# Mutating a nanobody against a DUF1476 protein

The target is a DUF1476 domain-containing protein from Kiloniella.

Target sequence: MTTAFNELEKAHENKFQHDLELQFRAKARRNHMVGLWAAELLGLKNGEAHRYAEELVGLHIKDTGWQQIHQRILSDFSHRGVQKSAHQIERTIHELMAEADYQIRNA

The binder is a nanobody (VHH) of 117 residues.

Starting sequence: EVQLVESGGGLVQPGGSLRLSCAASGGDTDLIRMGWFRQAPGKEREFVAAILTVLGRTAYADSVKGRFTISADNSKNTAYLQMNSLKPEDTAVYYCAKMYGNSVTDWGQGTLVTVSS

Structure prediction before any mutation:
């Protein structure tokens, strides 16, 4: 009984930490994909697209949530004449978060 | 919420080629994970190809590998299926699909491809 209870508590704590790791990885994956999506619409290719995506991942590490990334993309799209509203960009971020969650939890 | 409209189907001789298009309109028109499915007369709908657009990752049914190529262009909100070396067994209604994982969330109306001498 005591040993079985201890194994249950340990499994619960391991699942909690595993879920936090999945969440962190999913956010990083989302931001990278958001960056590649934005780079496509900005006309960036190959290495430039990857550098743009890495810059956006770096912004997320500063833990301002997705707001800095959203503002950066909105500004860049406006500067380059890409016709996407603030709401459309937010919607894509949410869709890519769902995709990232799928990838991380099913990989 | 998204509307998907396929085009480019038709009658083609064996060995020929066709390019199908799938234009997205309405709600969420950005193409993230898309697929093509087909349904031959008297058969169940089957998977043909899928793409995760932002990463360029693709998957194909064994029966079409090397002959079909899926692609997408988010600047045009359009996905494509290039079909080469067509065979009579490729005759089917082809459906574009928006996907979440391996599940379809939205279907197109379909476009008929007939491969016949």
């Amino acid at each position: 009984m005591t040993t079985a209870f201890n194994e249950l508590e340990k499994a619960h704590e391991n699942k909690f930490q595993h879920d936090l790791e999945l969440q962190f990885r999913a956010k990083a994956r989302r931001n990278h994909m958001v960056g590649l999506w934005a780079a496509e619409l900005l006309g960036l290719k190959n290495g430039e697209a990857h550098r743009y995506a890495e810059e956006l991942v770096g912004l997320h590490i500063k833990d301002t949530g997705w707001q800095q990334i959203h503002q950066r993309i909105l500004s860049d799209f406006s500067h380059r004449g890409v016709q996407k509203s603030a709401h459309q960009i937010e919607r894509t971020i949410h869709e890519l978060m769902a995709e990232a969650d799928y990838q991380i939890r099913n990989a | 919420e998204v509307q998907l409209v396929e085009s480019g189907g038709g009658l083609v001789q064996p060995g020929g080629s066709l390019r199908l298009s799938c234009a997205a309109s309405g709600g969420d028109t950005d193409l993230i994970r898309m697929g093509w499915f087909r349904q031959a007369p008297g058969k169940e709908r089957e998977f043909v190809a899928a793409i995760l657009t932002v990463l360029g990752r693709t998957a194909y049914a064994d029966s079409v590998k090397g002959r079909f190529t899926i692609s997408a262009d988010n600047s045009k909100n359009t996905a494509y299926l290039q079909m080469n070396s067509l065979k009579p067994e490729d005759t089917a209604v082809y459906y574009c699909a928006k996907m979440y994982g391996n599940s379809v969330t939205d279907w197109g109306q379909g476009t008929l491809v007939t491969v016949s001498s």

Numbering is sequential along each chain and follows no antibody scheme. The site is mostly helical, with hydrophobic target residues such as M33, W37 and L96 alongside the acidic E95 and E99. All structures and outcomes here are computed, and none has been measured. Each step mutates the template, meaning the best design so far.

## Step 1: D28→S + V54→F + L55→N

With these mutations, the binder is predicted to end up binding far worse. In the template, CDR2 residue V54 rests against target M33 and W37, L55 also meets target M33, and D28 in CDR1 sits near the like charge of target E95.

The variant cannot be placed reliably on the target. Added bulk and polarity may both disturb the hydrophobic patch, but the three effects cannot be separated. The starting design remains the template.

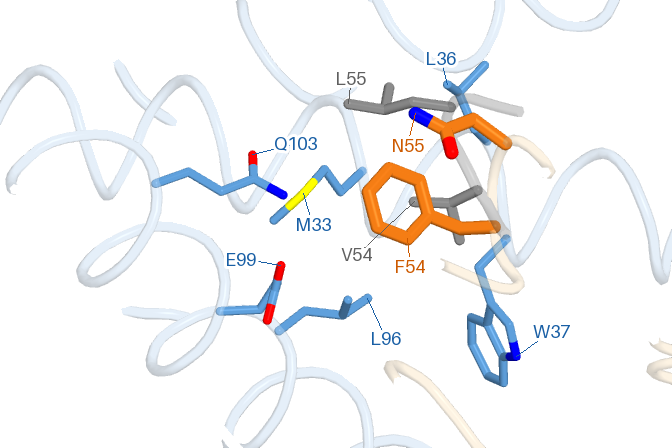
V54→F + L55→N, with old side chains in gray, new ones in orange, and target M33, L36, W37 and L96 in blue. In every panel, a dashed line is a polar contact in that particular model; the discussion ignores those that don't recur across predictions.

## Step 2: L52→F + V54→A + N102→L

For predicted binding, this combination is very harmful. Beforehand, binder L52 lies against target E99, V54 meets the hydrophobic patch, and N102 in CDR3 grazes target Y102. Alanine might underfill the patch, but no dependable complex emerges to show which mutation matters.

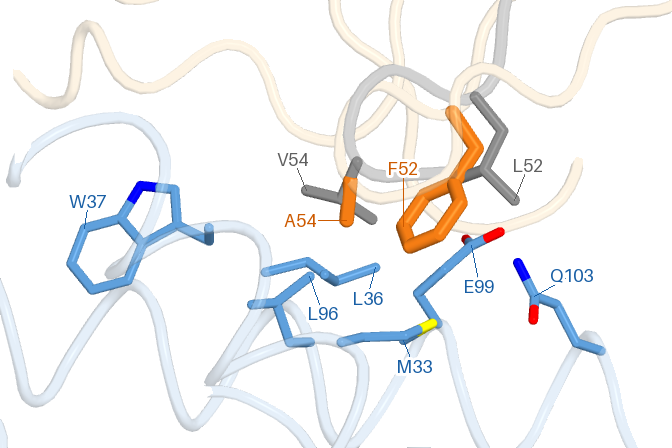
V54→A + L52→F near target M33, W37, L96 and E99.

## Step 3: T29→V

T29→V is expected to leave the binder less able to bind. This CDR1 threonine has no consistent partner on the target, and the variant's placement is uncertain, so the contacts do not explain the loss.

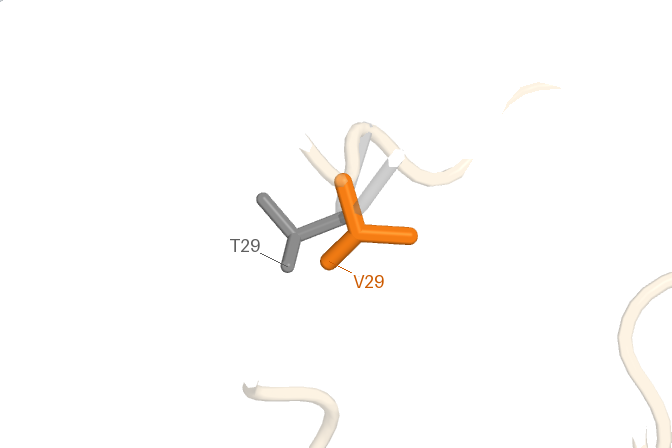
T29→V, with no target residue close enough to be drawn.

## Step 4: V54→M

The modelled grip of the V54→M variant loosens sharply. Valine presents a short, branched side chain to target M33 and W37. Methionine is also hydrophobic, but longer and more flexible, and it yields no trustworthy binding arrangement. Shape therefore seems to matter here as well as hydrophobicity.

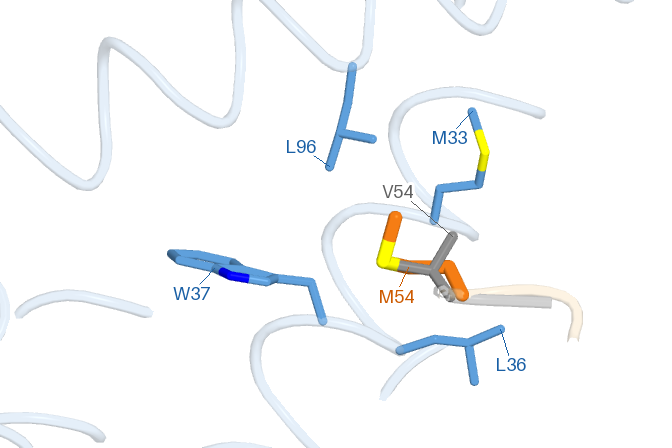
V54→M beside target M33, L36, W37 and L96.

## Step 5: G101→L

With G101→L in place, the binder is predicted to bind about as before. Glycine in CDR3 only brushes target Y102, whereas leucine settles against it.

Elsewhere, binder L52, V54 and Y100 gain contact with target M33, L96 and E95, respectively, while binder I32 leaves target E99 and binder Y100 leaves target Y102. The gains and losses may cancel, and the template is unchanged.

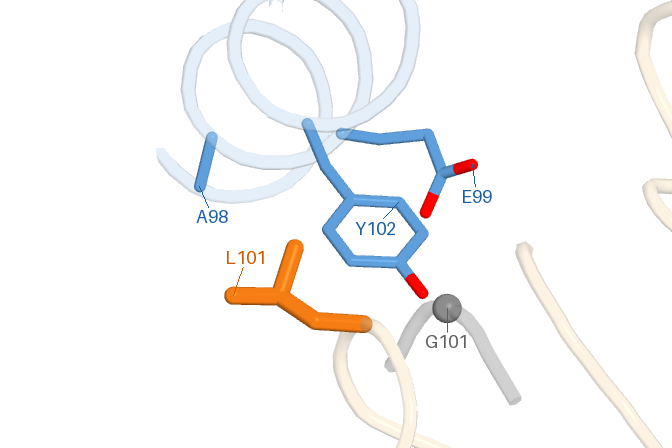
G101→L beside target A98, E99 and Y102.

## Step 6: D30→V

Per the model, D30→V probably boosts affinity. This CDR1 aspartate leans on target W37, hydrogen-bonds to target W37 and T92, and forms a salt bridge with target K84. Valine gives up the polar bonds and nestles against target W37, T92 and E95.

Binder D28 also escapes the like charge of target E95 and hydrogen-bonds to target H87, while framework N74 reaches target W37. Burying a carboxylate near an acidic surface is costly, so a nonpolar group may suit this spot despite the lost bonds. D30→V enters the template.

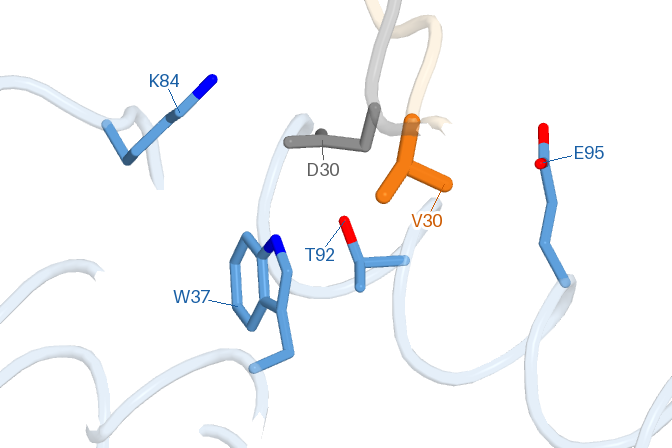
D30→V among target W37, K84, T92 and E95.

## Step 7: N102→D

As for N102→D, the binder is predicted to end up binding about as well as before. Both side chains only skim target Y102, so the added charge probably has little to act on. The template keeps asparagine.

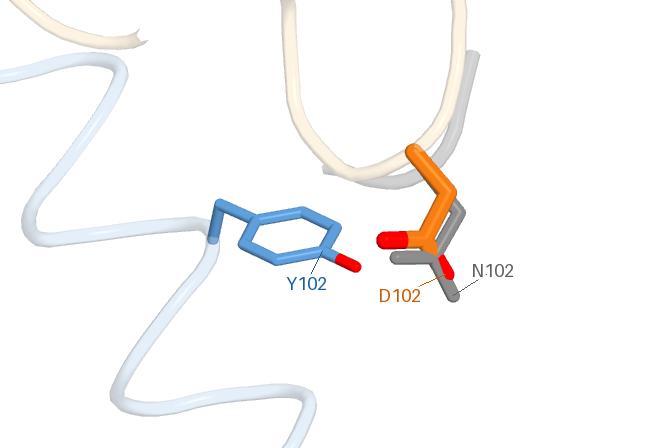
N102→D beside target Y102.

## Step 8: G101→V

For computed binding, G101→V is beneficial. Where glycine scarcely reaches target Y102, valine fits against both A98 and Y102 of the target.

CDR1 shifts too. Binder T29 gains a backbone hydrogen bond to target Q88, V30 trades target T92 for Q88 and R91, and D28 loses its hydrogen bond to target H87 and its contact with target R91. Since leucine makes little difference on the earlier template, compact shape may be the advantage. G101→V is carried forward with D30→V.

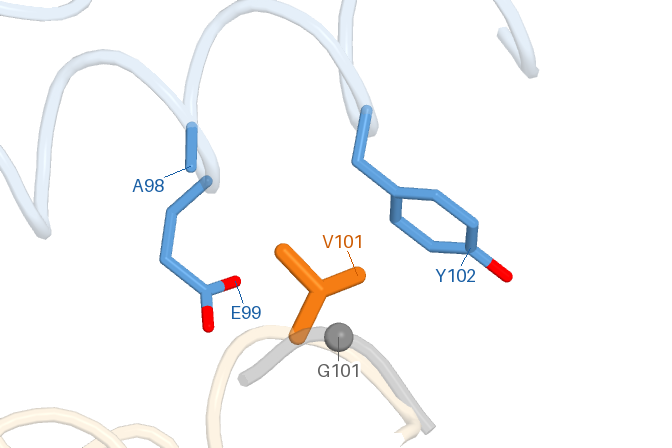
G101→V near target A98, E99 and Y102, with the old binder laid onto the new pose.

## Step 9: D28→G

D28→G is expected to leave the binder about as able to bind. Aspartate lies against target H87, while glycine makes only glancing contact with target H87, Q88 and R91. Binder V54 also loses target L36. The aspartate side chain appears dispensable, but the template stays as it is.

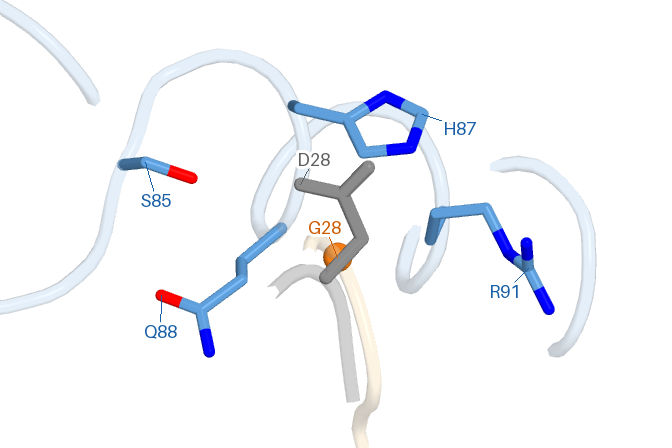
D28→G near target S85, H87, Q88 and R91.

## Step 10: N102→G

The predicted grip of the N102→G variant loosens greatly. In the current template, binder N102 hydrogen-bonds to target Y102, and glycine keeps no lasting contact. The missing bond, perhaps with a floppier CDR3, is a plausible cause.

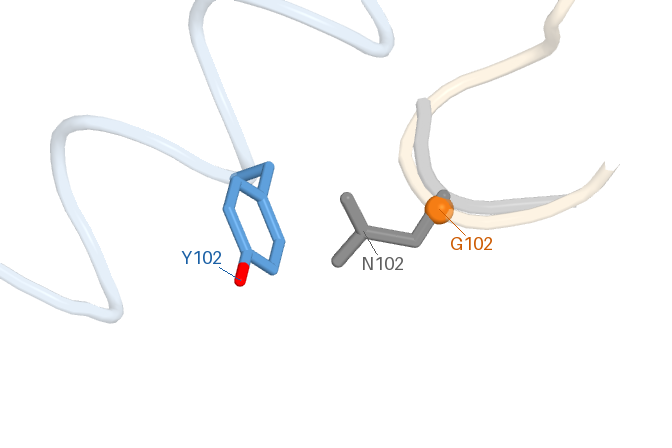
N102→G beside target Y102.

## Step 11: D28→N + I32→V + L55→V

Once these mutations are made, the modelled binder holds far more loosely. Residue 28 moves from target H87 to R91 and hydrogen-bonds to target E95. The shorter V32 keeps target L96 but loses E95, and V55 hardly reaches target M33.

Binder V30 slips from target Q88 and R91 back to W37 and T92, and T29 loses its backbone bond. Either the trimmed side chains or the CDR1 shift could be responsible.

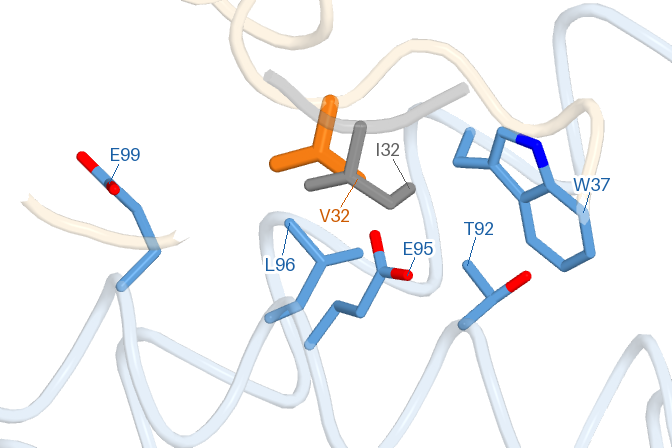
I32→V among target W37, T92, E95, L96 and E99.

## Step 12: D28→N

Per the model, D28→N alone probably lowers affinity a great deal. Asparagine again exchanges target H87 for R91, and binder T29 and V30 lose their hold on the target's Q88 and R91 region.

Because glycine is tolerated here, loss of charge is an unlikely explanation. Asparagine may instead draw CDR1 into a less favorable position.

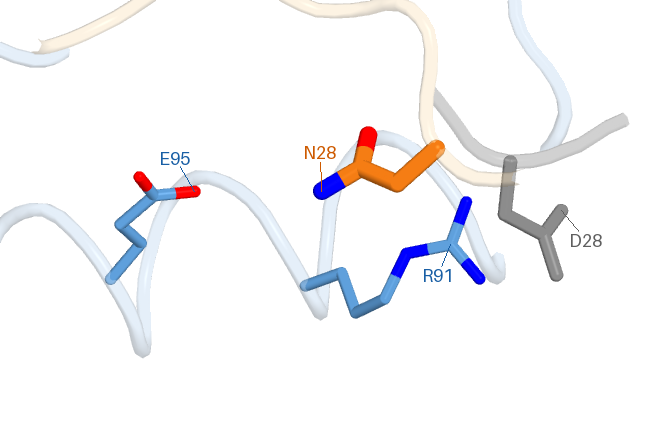
D28→N near target R91 and E95, with the old binder laid onto the new pose.

## Step 13: Y100→I

With Y100→I, predicted binding ends up about the same. The CDR3 tyrosine rests on target E95 and A98, which isoleucine only brushes, but binder V101 gains a backbone hydrogen bond to target E99. That may offset the missing ring. The mutation is not kept.

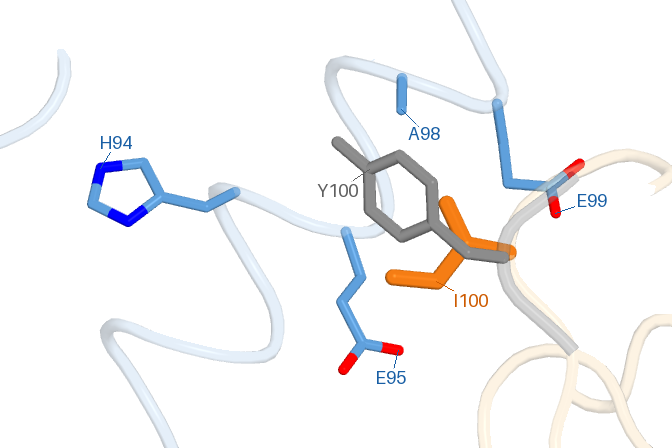
Y100→I near target H94, E95, A98 and E99.

## Step 14: V54→M

For predicted binding, V54→M is very harmful on this template too. Methionine keeps target M33 and W37 but swaps L36 for L96. Meanwhile, binder T29 and V30 lose their contacts around target Q88 and R91. The longer side chain may nudge the whole binder, at a cost to CDR1.

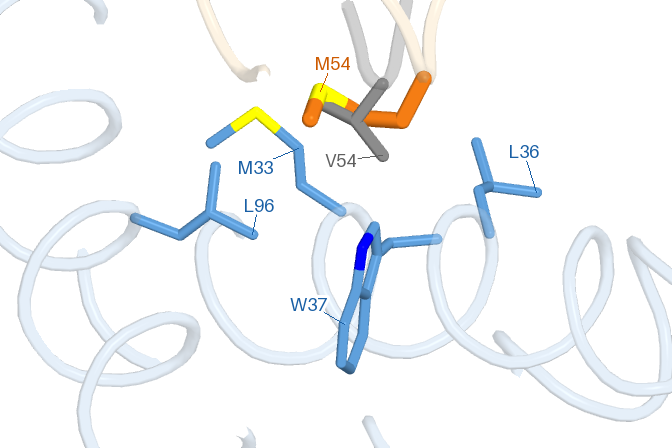
V54→M among target M33, L36, W37 and L96.

## Step 15: L52→F

L52→F is expected to leave the binder less able to bind. The ring keeps leucine's contact with target E99 and adds target M33 and L96. However, binder V54 loses target L36 and binder L55 loses target M33, suggesting that the ring makes room by displacing its neighbors.

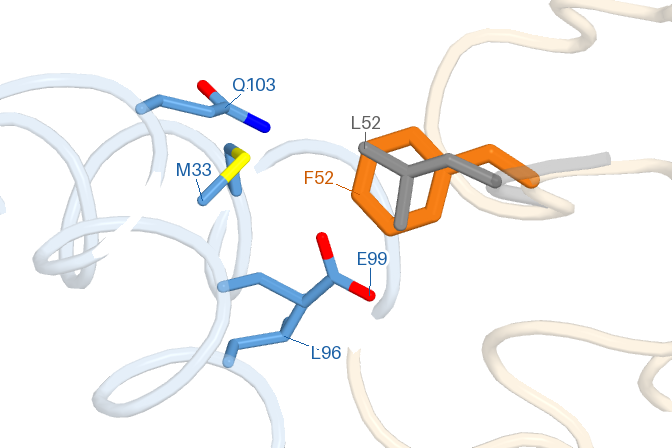
L52→F near target M33, L96, E99 and Q103.

## Step 16: R33→N

The computed grip of the R33→N variant loosens drastically. Binder R33 in CDR1 forms a salt bridge with target E99, which short, neutral asparagine cannot replace. No reliable complex is found, consistent with this charge pair acting as an anchor.

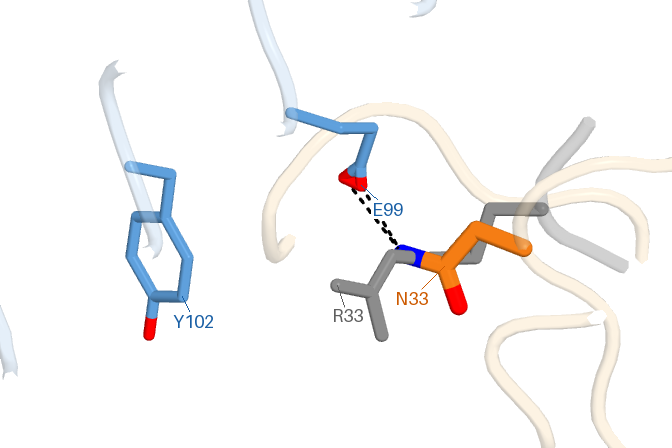
R33→N near target E99 and Y102.

## Step 17: D28→R + L52→W + Y100→L

With all three in place, the binder is predicted to bind far more loosely. The original residues meet target H87, E99, and E95 plus A98, respectively, and the new contacts cannot be determined. Arginine might repel target R91, or tryptophan might crowd CDR2, but neither idea is isolated here.

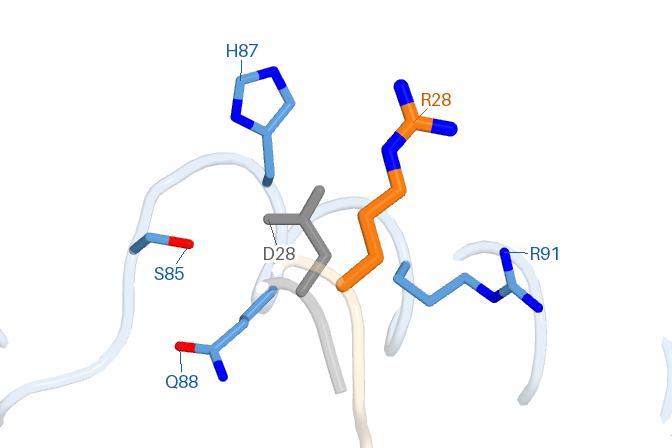
D28→R near target S85, H87, Q88 and R91.

## Step 18: D28→G + T29→V + Y100→L

Per the model, this trio probably boosts affinity. Binder G28 largely lets go of target H87, V29 keeps the backbone bond to target Q88, and L100 takes over tyrosine's contacts with target E95 and A98. Binder V101 gains a backbone bond to target E99.

That bond also appears in step 13 without benefit, so the contacts do not fully explain the gain. D28→G alone is neutral and T29→V is unfavorable in the starting design, so no single mutation earns the credit. All three enter the template.

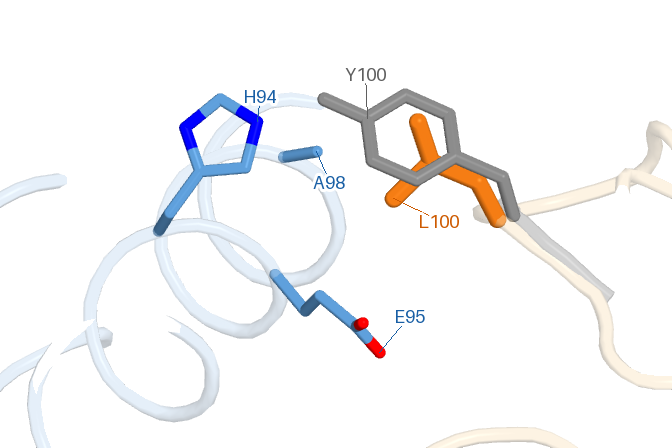
Y100→L near target H94, E95 and A98.

## The final design

The best design carries D28→G + T29→V + D30→V + Y100→L + G101→V. It is predicted to bind far better than the start, and its interface is modelled with confidence.

Final sequence: EVQLVESGGGLVQPGGSLRLSCAASGGGVVLIRMGWFRQAPGKEREFVAAILTVLGRTAYADSVKGRFTISADNSKNTAYLQMNSLKPEDTAVYYCAKMLVNSVTDWGQGTLVTVSS

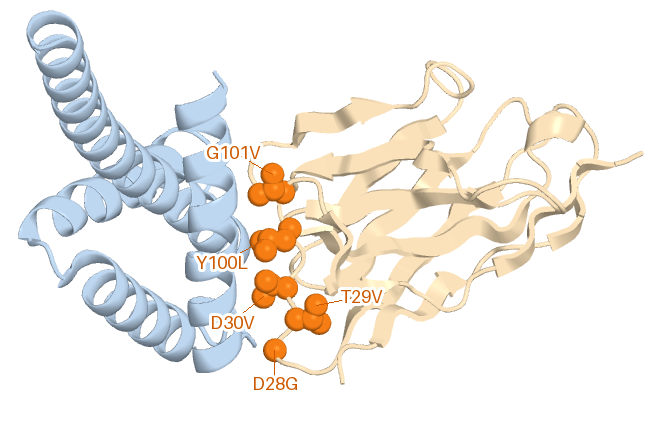
The final complex, with the target pale blue, the binder pale orange and side chains that differ from the start as orange spheres.

## What this target wants

The predictions favor compact hydrophobic side chains along the target helices: binder V30 against target Q88 and R91, V101 against target A98, E99 and Y102, and V54 against target M33, L36, W37 and L96. Binder I32, L52 and L55 complete this surface, and position 100 need not be aromatic.

They also favor keeping the salt bridge from binder R33 to target E99 and a polar residue at binder position 102, facing target Y102. Binder K98 pairs with target E95, though no step tests it.

The changes to avoid, by these predictions, are extra bulk at binder positions 52 and 54, asparagine at 28 or 33, and glycine at 102.